The target is a DUF2087 domain-containing protein from Priestia.

Target sequence: MYIDKYQISEEEIKKVLNIYFKEERLIQIPKKEKKRVIILLYISRKFQKNTYYTEKEVNEILKDVFEDFVMIRRYLIDYKFLNRNKEGTKYRVVNI

Starting antibody Fv: VH: QVQLVQSGAEVKKPGASVKVSCKASGYTFTDNFLNWMRQAPGQGLEWMGWIYLSNATATYADKFQGRVTFTLDTSISTAYMELSRLRSDDTAVYYCARGGTKKSRPGIYWGQGTLVTVSS VL: DVVMTQSPLSLPVTLGQPASISCRSSQSLLGTKGKNYLHWYLQKPGQSPQLLIYLASNRASGVPDRFSGSGSGTDFTLKISRVEAEDVGVYYCMQGMYKPRTFGQGTKLEIK

Modelled complex:
């Protein structure tokens, strides 16, 4: 997994989350991939395990996080924090 | 100092609508979330949604989407909750509660509750 | 929806004795600033709920110091060091992190 690739410590996670979030909203998407993986890991926790979501439901969760929620949704898929079916009608959290 | 006063008890028939008011005193409608909750007789609390007081943007729990509407009349510092197509299982005490400026802040000041009874 | 599970649901207590109520969340309530978005309410008979504890461990204004909250992530506890007659009512935990906001089932505290 991407987390294992970067050997991310608990202290580093706390530091990045403290810097990049204000009032539980993401201020900006980190340019460095390691930091981006950290914020995506945190955001993925907003989804319940063993639950399927429609795209609208995913968007509603992500709208509370960041203005460009579509970009966050794409990152969550690309980084394998979310999985979706071929039609894009069902989403679920993956191995978090 | 902050006080929320709700409208009186109501008796309704199935299929009707009810509109509960929640009047604020001791503060101006500002950057706060006003929550709506209900509690069926002998049951626990259920969150219905909230309205952001500065721009009247409402968020509804999915269970109530399509049946509930939150509105504001800022000129008289009053919020309204209207629930339509009432069923007997909508019998409950309905509460308004003022939260903080953040969505995650809890309701601190609660109205006294409004009993809505739905019976044929 | 995030499920909030309270234990016990009924809590008979002798006056002056301690009481403890557990609350579990189906999802972590730990936020980005290390705060846990878990709140405790007391609903006394015939009254509206009143806030006791916010953000897991902070007492609301006017709440006696015999009330304390603890826990993190998914497991939380409300403790009353010495139960008084005025403490009778139903205690609810509520999570303030996820939409919709959800409450535990309630714990009815009674004096034996």
């Amino acid at each position: 997994m991407y987390i294992d690739k970067y050997q991310i410590s608990e202290e580093e996670i706390k530091k990045v989350l403290n810097i990049y979030f204000k009032e539980e909203r993401l201020i900006q998407i980190p340019k460095k991939e390691k930091k981006r993986v950290i914020i995506l890991l945190y955001i993925s926790r907003k989804f319940q395990k063993n639950t399927y979501y429609t795209e609208k439901e995913v968007n509603e969760i992500l709208k509370d996080v960041f203005e460009d929620f579509v970009m966050i949704r794409r990152y969550l898929i690309d980084y394998k924090f979310l999985n979706r079916n071929k039609e894009g009608t069902k989403y679920r959290v993956v191995n978090i | 100092q902050v006080q929320l006063v709700q409208s009186g008890a109501e008796v309704k028939k199935p299929g009707a609508s009810v509109k509960v008011s929640c009047k604020a005193s001791g503060y101006t409608f500002t950057d706060n979330f006003l929550n709506w909750m209900r509690q069926a007789p002998g049951q626990g609390l259920e969150w219905m949604g909230w309205i952001y007081l500065s721009n009247a943007t409402a968020t509804y729990a999915d269970k109530f989407q399509g049946r509930v509407t939150f509105t504001l009349d800022t000129s008289i510092s009053t919020a309204y909750m209207e629930l339509s197509r009432l069923r007997s299982d909508d019998t409950a005490v309905y509460y308004c509660a003022r939260g903080g400026t953040k969505k995650s802040r809890p309701g601190i000041y609660w109205g006294q509750g409004t009993l809505v009874t739905v019976s044929s | 929806d995030v499920v909030m599970t309270q234990s016990p649901l009924s809590l008979p207590v002798t006056l002056g004795q301690p009481a403890s109520i557990s609350c579990r969340s189906s999802q972590s309530l730990l936020g980005t600033k290390g705060k846990n978005y878990l709140h405790w309410y007391l609903q006394k008979p015939g009254q509206s709920p009143q806030l006791l504890i916010y953000l897991a461990s902070n007492r609301a204004s006017g709440v006696p110091d015999r009330f304390s909250g603890s826990g993190s992530g998914t497991d939380f506890t409300l403790k009353i060091s010495r139960v008084e007659a005025e403490d009778v009512g139903v205690y609810y935990c509520m999570q303030g992190m996820y939409k919709p906001r959800t409450f535990g089932q309630g714990t009815k505290l009674e004096i034996k």

All structures and binding changes here are computational predictions, not measurements.

## Candidate 1

VH Lys102Ser removes a charge from CDR-H3, and VL Tyr37Phe removes a hydroxyl from CDR-L1 (each chain is numbered sequentially). The reference, the starting design, cannot be placed reliably on the target, so its contacts are unknown. The binder bearing both is predicted to underperform the reference. Its own placement is also uncertain.

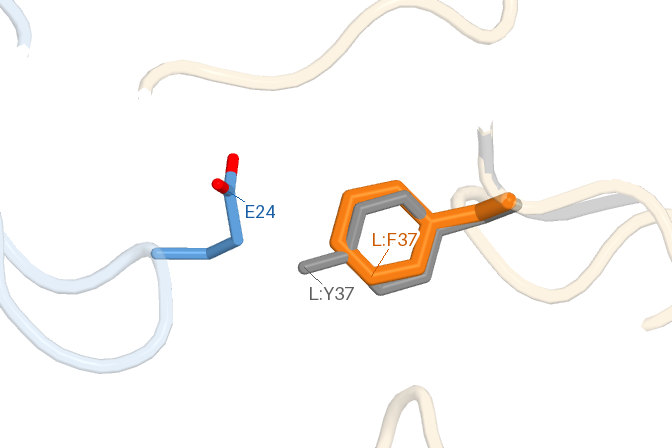
VL Tyr37Phe is shown with target Glu24, the old side chain in gray, the new in orange and the target in blue. Only one of the repeated predictions is pictured each time, with dashes for its possible hydrogen bonds; the description keeps to bonds found in a majority of the models.

## Candidate 2

VH Lys102Val puts a branched hydrophobe in CDR-H3, and VL Gln27Asp adds an acid to CDR-L1. Assuming the binder acquires both, the complex is expected to be less stable. No dependable pose explains why.

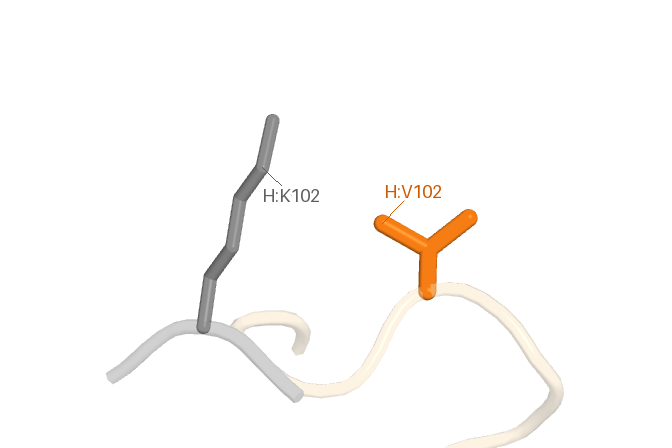
VH Lys102Val is shown with the old binder laid onto the new pose and no target residue close enough to draw.

## Candidate 3

VH Thr57Ala in CDR-H2 and VL Thr32Ser in CDR-L1 each trim a threonine. It would seem that the pair leaves predicted affinity lower. The binding mode stays unresolved, and neither substitution can be blamed alone.

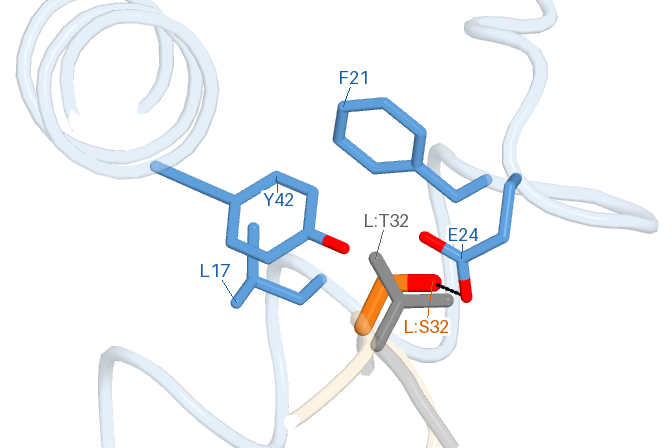
VL Thr32Ser is shown with target Leu17, Phe21, Glu24 and Tyr42.

## Candidate 4

VL Leu30Ile and Gly31Ile place adjacent beta-branched residues in CDR-L1. Together they are a predicted loss for binding. They may restrict the loop's backbone, though no trustworthy pose supports this.

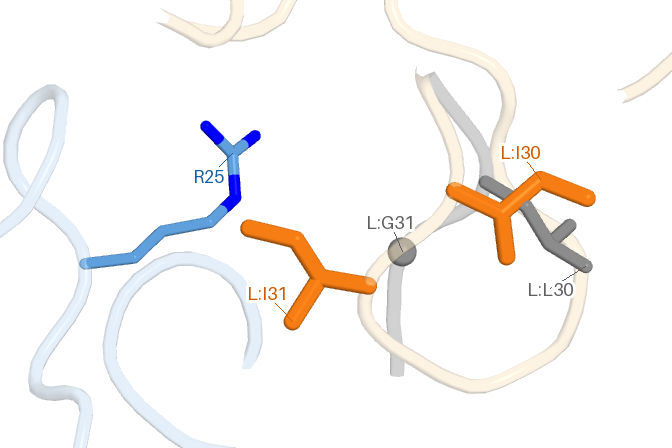
VL Leu30Ile and Gly31Ile appear with target Arg25, the old binder overlaid on the new pose.

## Candidate 5

VL Gly31Tyr replaces the same flexible glycine with an aromatic residue. The binder bearing it underperforms the reference in the prediction. Contacts remain uncertain, but the position may have little room for bulk.

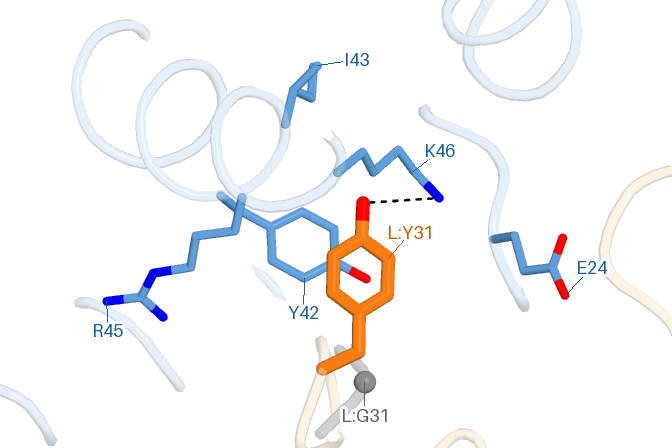
VL Gly31Tyr is shown with target Glu24, Tyr42, Ile43, Arg45 and Lys46.

## Candidate 6

VL Thr32His exchanges a small CDR-L1 hydroxyl side chain for an imidazole. With this substitution, the complex is expected to be less stable. The docking is too doubtful to supply a reason.

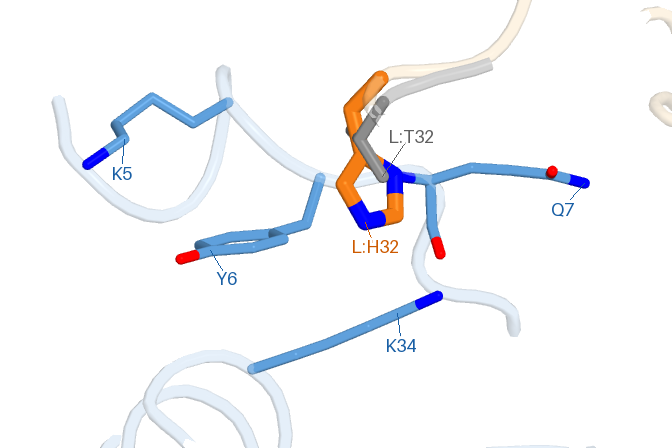
VL Thr32His appears with target Lys5, Tyr6, Gln7 and Lys34, the old binder overlaid on the new pose.

## Candidate 7

VH Lys102Asn swaps the CDR-H3 lysine for a short, neutral amide. This appears to leave computed affinity lower. Again no reliable interface emerges.

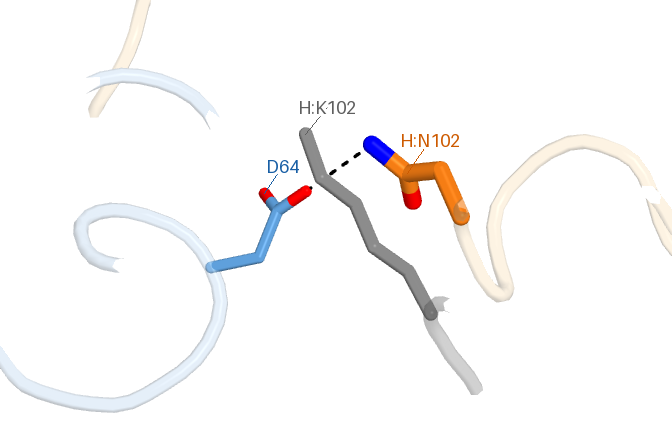
VH Lys102Asn appears with target Asp64, the old binder overlaid on the new pose.

## Candidate 8

VH Lys102Glu reverses the charge at that position. It is a modelled loss for binding, with the pose still unsettled. Serine, valine, asparagine and glutamate all occur in weaker predictions, the last two alone, so lysine's charge or length may matter.

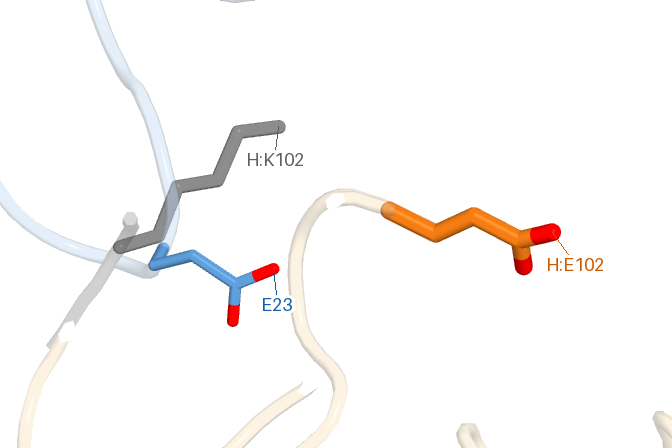
VH Lys102Glu appears with target Glu23, the old binder overlaid on the new pose.

## Candidate 9

VL Gly31Pro and Thr32His stiffen and enlarge CDR-L1. The binder carrying them is predicted to fall short of the reference. Its placement is unclear, and since the histidine is unfavorable alone, the proline's share is unknown.

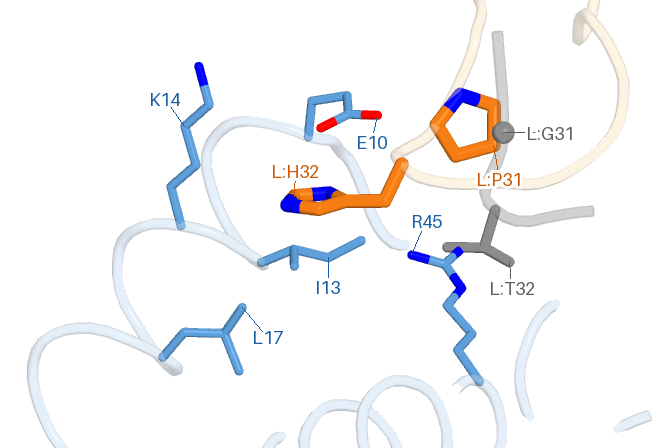
VL Gly31Pro and Thr32His appear with target Glu10, Ile13, Lys14, Leu17 and Arg45, the old binder overlaid on the new pose.

## Candidate 10

VL Ser28Arg adds a positive charge to CDR-L1, while VL Thr32Ser removes a methyl group. If the binder takes both, the modelled complex is less stable. There are no credible contacts to interpret.

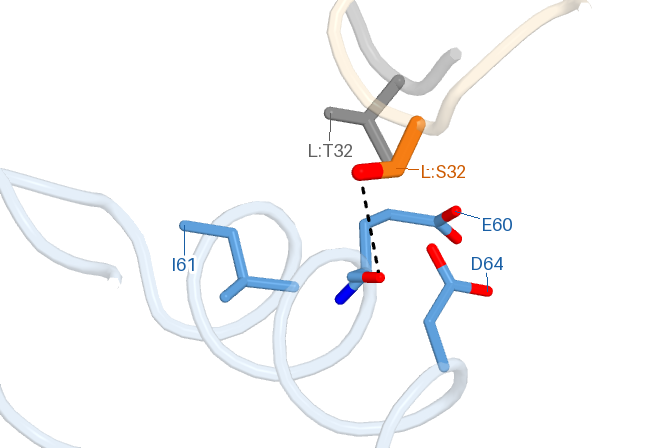
VL Thr32Ser appears with target Glu60, Ile61 and Asp64, the old binder overlaid on the new pose.

## Candidate 11

VL Lys33Leu turns a charged CDR-L1 residue hydrophobic. It seems to leave predicted affinity lower. The pose is too uncertain to say why, and the starting design remains the reference.

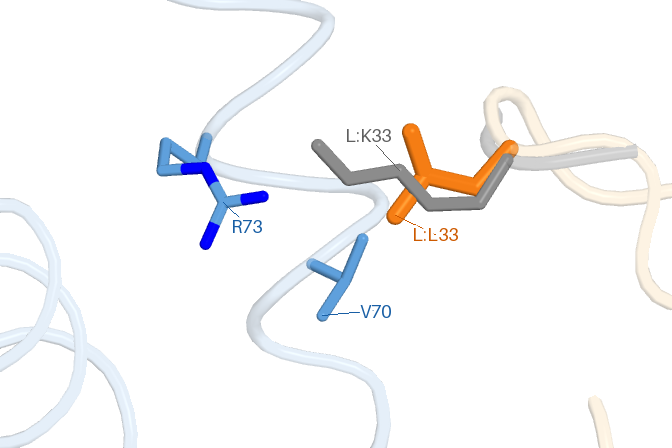
VL Lys33Leu appears with target Val70 and Arg73, the old binder overlaid on the new pose.

## Candidate 12

VH Phe33Arg puts a positive charge in CDR-H1, and VL Gly34Asp a negative one in CDR-L1. The pair is a predicted gain for binding and becomes the reference.

The binder now has an interpretable pose, in which VL Asp34 forms a salt bridge with target Lys14, on a helix, while VH Arg33 makes no consistent contact. The charge pair plausibly helps position CDR-L1, but neither substitution is tested alone.

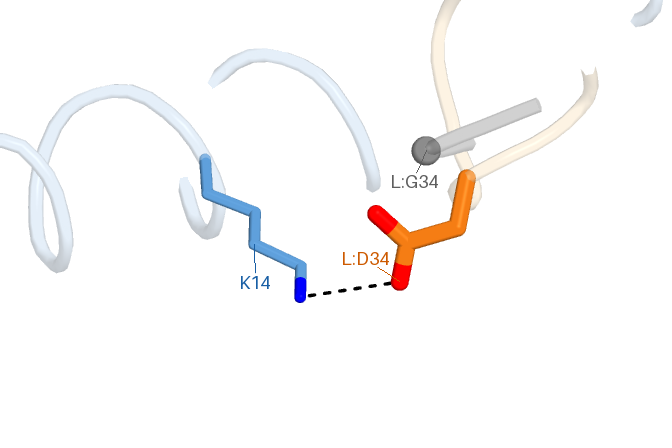
VL Gly34Asp is shown with target Lys14.

## Candidate 13

VL Thr32Ser is paired with VL Lys99Gly. The threonine rests against target Leu17, Phe21 and Tyr42 and hydrogen-bonds to target Glu24. The lysine, in CDR-L3, lies against target Glu60 and forms a salt bridge with it. The binder bearing both is predicted to underperform the reference.

Serine keeps the threonine's contacts and adds a backbone hydrogen bond to target Tyr42, but glycine loses hold of target Glu60. Elsewhere, VL Lys33 loses its backbone bond to target Asn18 and VL Lys35 its salt bridge to target Glu23, although VH Arg33 gains one with target Asp64. The lost polar contacts may explain the result, but serine could contribute, as every candidate containing it fares worse.

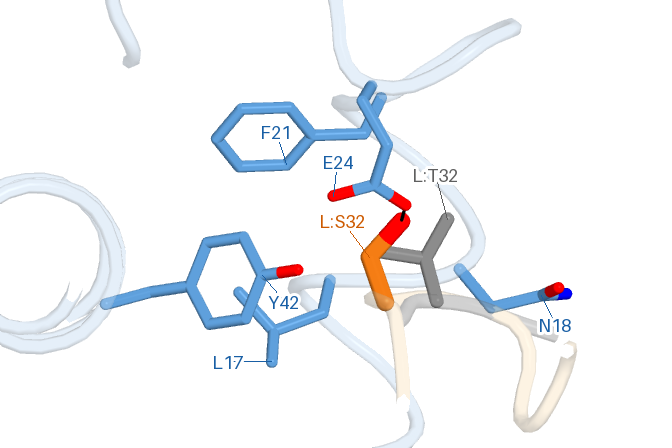
VL Thr32Ser is shown with target Leu17, Asn18, Phe21, Glu24 and Tyr42.

## Candidate 14

VL Met97Phe changes a CDR-L3 residue that only grazes target Glu24, Tyr42 and Lys46. Assuming the binder acquires it, the complex is expected to be more stable, and this becomes the reference.

The ring settles against target Tyr42, Arg45 and Lys46. A flat, rigid side chain probably covers this helical patch, an aromatic ring beside long aliphatic stems, better than flexible methionine. Hydrogen bonds also appear from VH Tyr52 to target Asp64, VL Tyr37 to target Glu24, and VL Lys99 to the backbone of target Glu60. VH Lys103 loses its bond to the backbone of target Asp64.

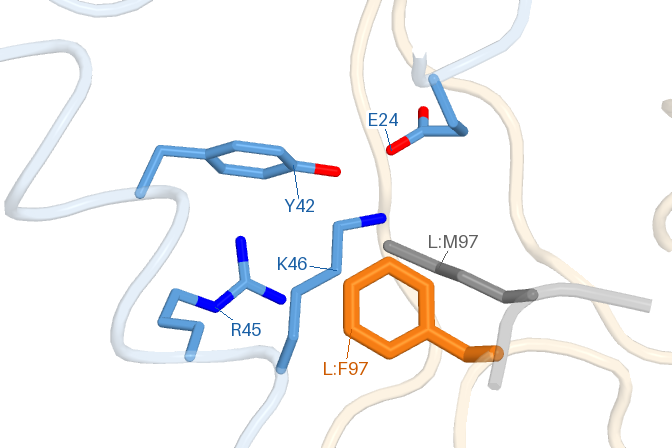
VL Met97Phe is shown with target Glu24, Tyr42, Arg45 and Lys46.

## Candidate 15

VL Gly31His and Asp34Glu both enlarge CDR-L1 residues. The glycine lightly touches target Glu24 and Tyr42, and the aspartate pairs with target Lys14. It would seem that the two leave predicted affinity far lower.

The binder can no longer be placed with confidence. Histidine may crowd the interface or distort the loop, consistent with every other replacement of this glycine, while the longer acid may misalign the salt bridge. The effects cannot be separated.

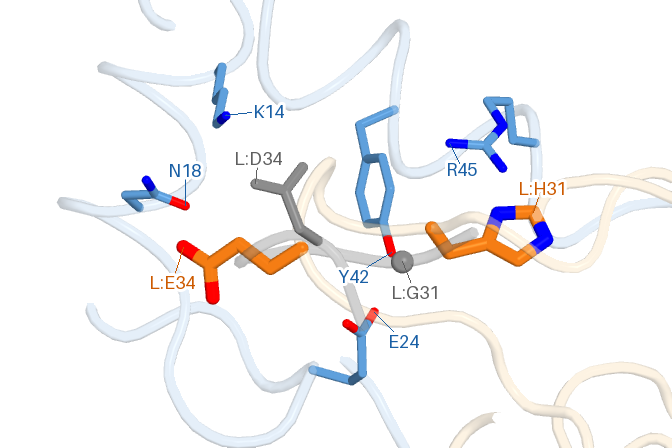
VL Gly31His and Asp34Glu appear with target Lys14, Asn18, Glu24, Tyr42 and Arg45, the variant overlaid on the earlier pose.

## Candidate 16

VH Ser104Asn alters a CDR-H3 serine that hydrogen-bonds to target Glu23. VL Thr32Tyr alters the threonine nestled among target Leu17, Phe21, Glu24 and Tyr42. The combination is a large predicted loss for binding.

No reliable pose survives. Tyrosine may be too big for a site that seems to fit threonine closely, given that candidates with histidine or the smaller serine also fare worse. The VH substitution may share responsibility.

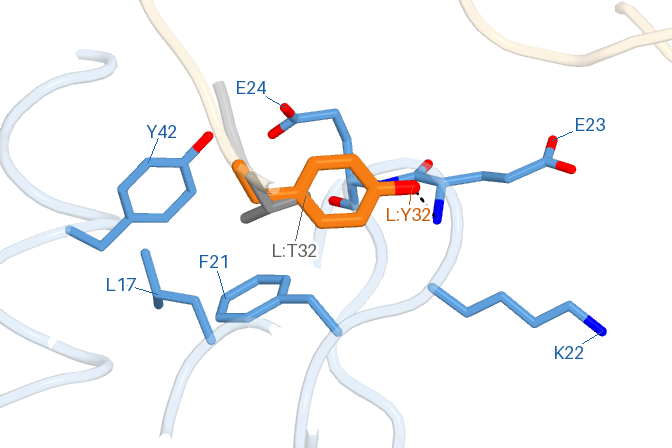
VL Thr32Tyr is shown with target Leu17, Phe21, Lys22, Glu23, Glu24 and Tyr42.

## Candidate 17

VH Lys103Asn removes a CDR-H3 positive charge close to target Arg25. VL Gln27Tyr replaces a glutamine that lies against target Gln48 and hydrogen-bonds to the backbone of target Lys49. The binder bearing both is predicted to perform like the reference, and neither is kept.

Asparagine just brushes target Glu23, and tyrosine makes only glancing contact with target Gln48 and Lys49. Relief of charge repulsion may offset the lost hydrogen bond and packing.

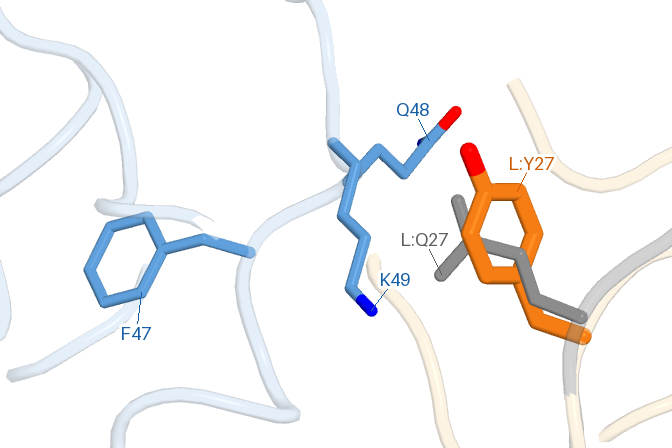
VL Gln27Tyr is shown with target Phe47, Gln48 and Lys49.

## Candidate 18

VH Ile108Ala shortens a CDR-H3 residue with no persistent target contact, and VL Pro100Asn replaces a CDR-L3 proline that skims target Gln48. With both, the complex is expected to be more stable, and they are carried forward.

The new residues' own contacts are unchanged and do not explain the gain. Elsewhere, VL Gln27 gains packing against target Lys49, and VH Lys103 no longer sits near target Arg25. Hydrogen bonds from VH Ser104 to target Glu23 and from the VL Asp1 backbone to target Gln48 disappear. The loops may be settling differently, through either substitution.

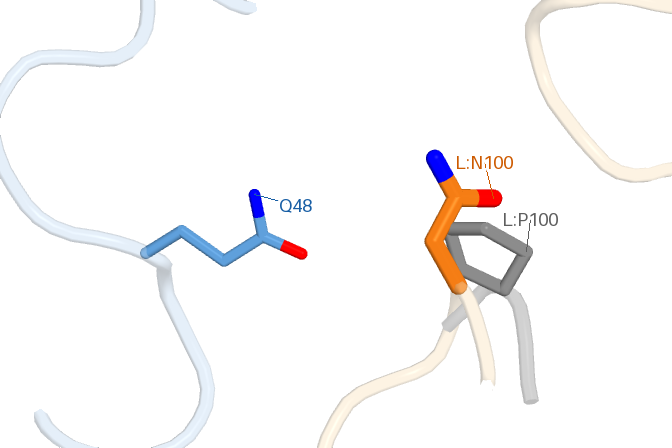
VL Pro100Asn is shown with target Gln48.

## The resulting design

The best design is candidate 18, which carries VH Phe33Arg and Ile108Ala with VL Gly34Asp, Met97Phe and Pro100Asn. Its predicted binding is far better than the starting design's, though confidence in the interface is only moderate.

Final sequence: VH: QVQLVQSGAEVKKPGASVKVSCKASGYTFTDNRLNWMRQAPGQGLEWMGWIYLSNATATYADKFQGRVTFTLDTSISTAYMELSRLRSDDTAVYYCARGGTKKSRPGAYWGQGTLVTVSS VL: DVVMTQSPLSLPVTLGQPASISCRSSQSLLGTKDKNYLHWYLQKPGQSPQLLIYLASNRASGVPDRFSGSGSGTDFTLKISRVEAEDVGVYYCMQGFYKNRTFGQGTKLEIK

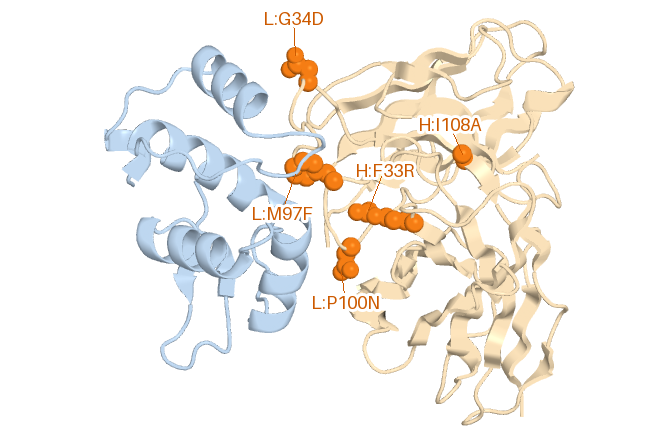
The final complex is shown with the target pale blue, the binder pale orange and the side chains that differ from the start as orange spheres.

## What the target wants

The predictions favor an interface carried mainly by VL. The clearest preference is phenylalanine at VL 97, against target Tyr42, Arg45 and Lys46, the only gain traced to a single substitution. In CDR-L1 they favor glycine at VL 31 and threonine at VL 32, which fits against target Phe21 and Tyr42 while hydrogen-bonding to target Glu24. Aspartate at VL 34 complements target Lys14, though its benefit is seen only alongside VH Arg33.

Around this core, polar groups supply hydrogen bonds: VL Gln27 to the backbone of target Lys49, VL Ser28 and the VL Leu30 backbone to target Arg45, VL Tyr37 to target Glu24, and VH Tyr52 to target Asp64. VL Lys33, Tyr98 and Lys99 lie against target Asn18, Lys46 and Ile61, respectively.

The predictions disfavor bulk at VL 31 or 32, leucine at VL 33, and the tested replacements of VH Lys102, even though that lysine has no identified partner. Serine at VL 32, glutamate at VL 34 and glycine at VL 99 also look risky, on the weaker evidence of paired substitutions.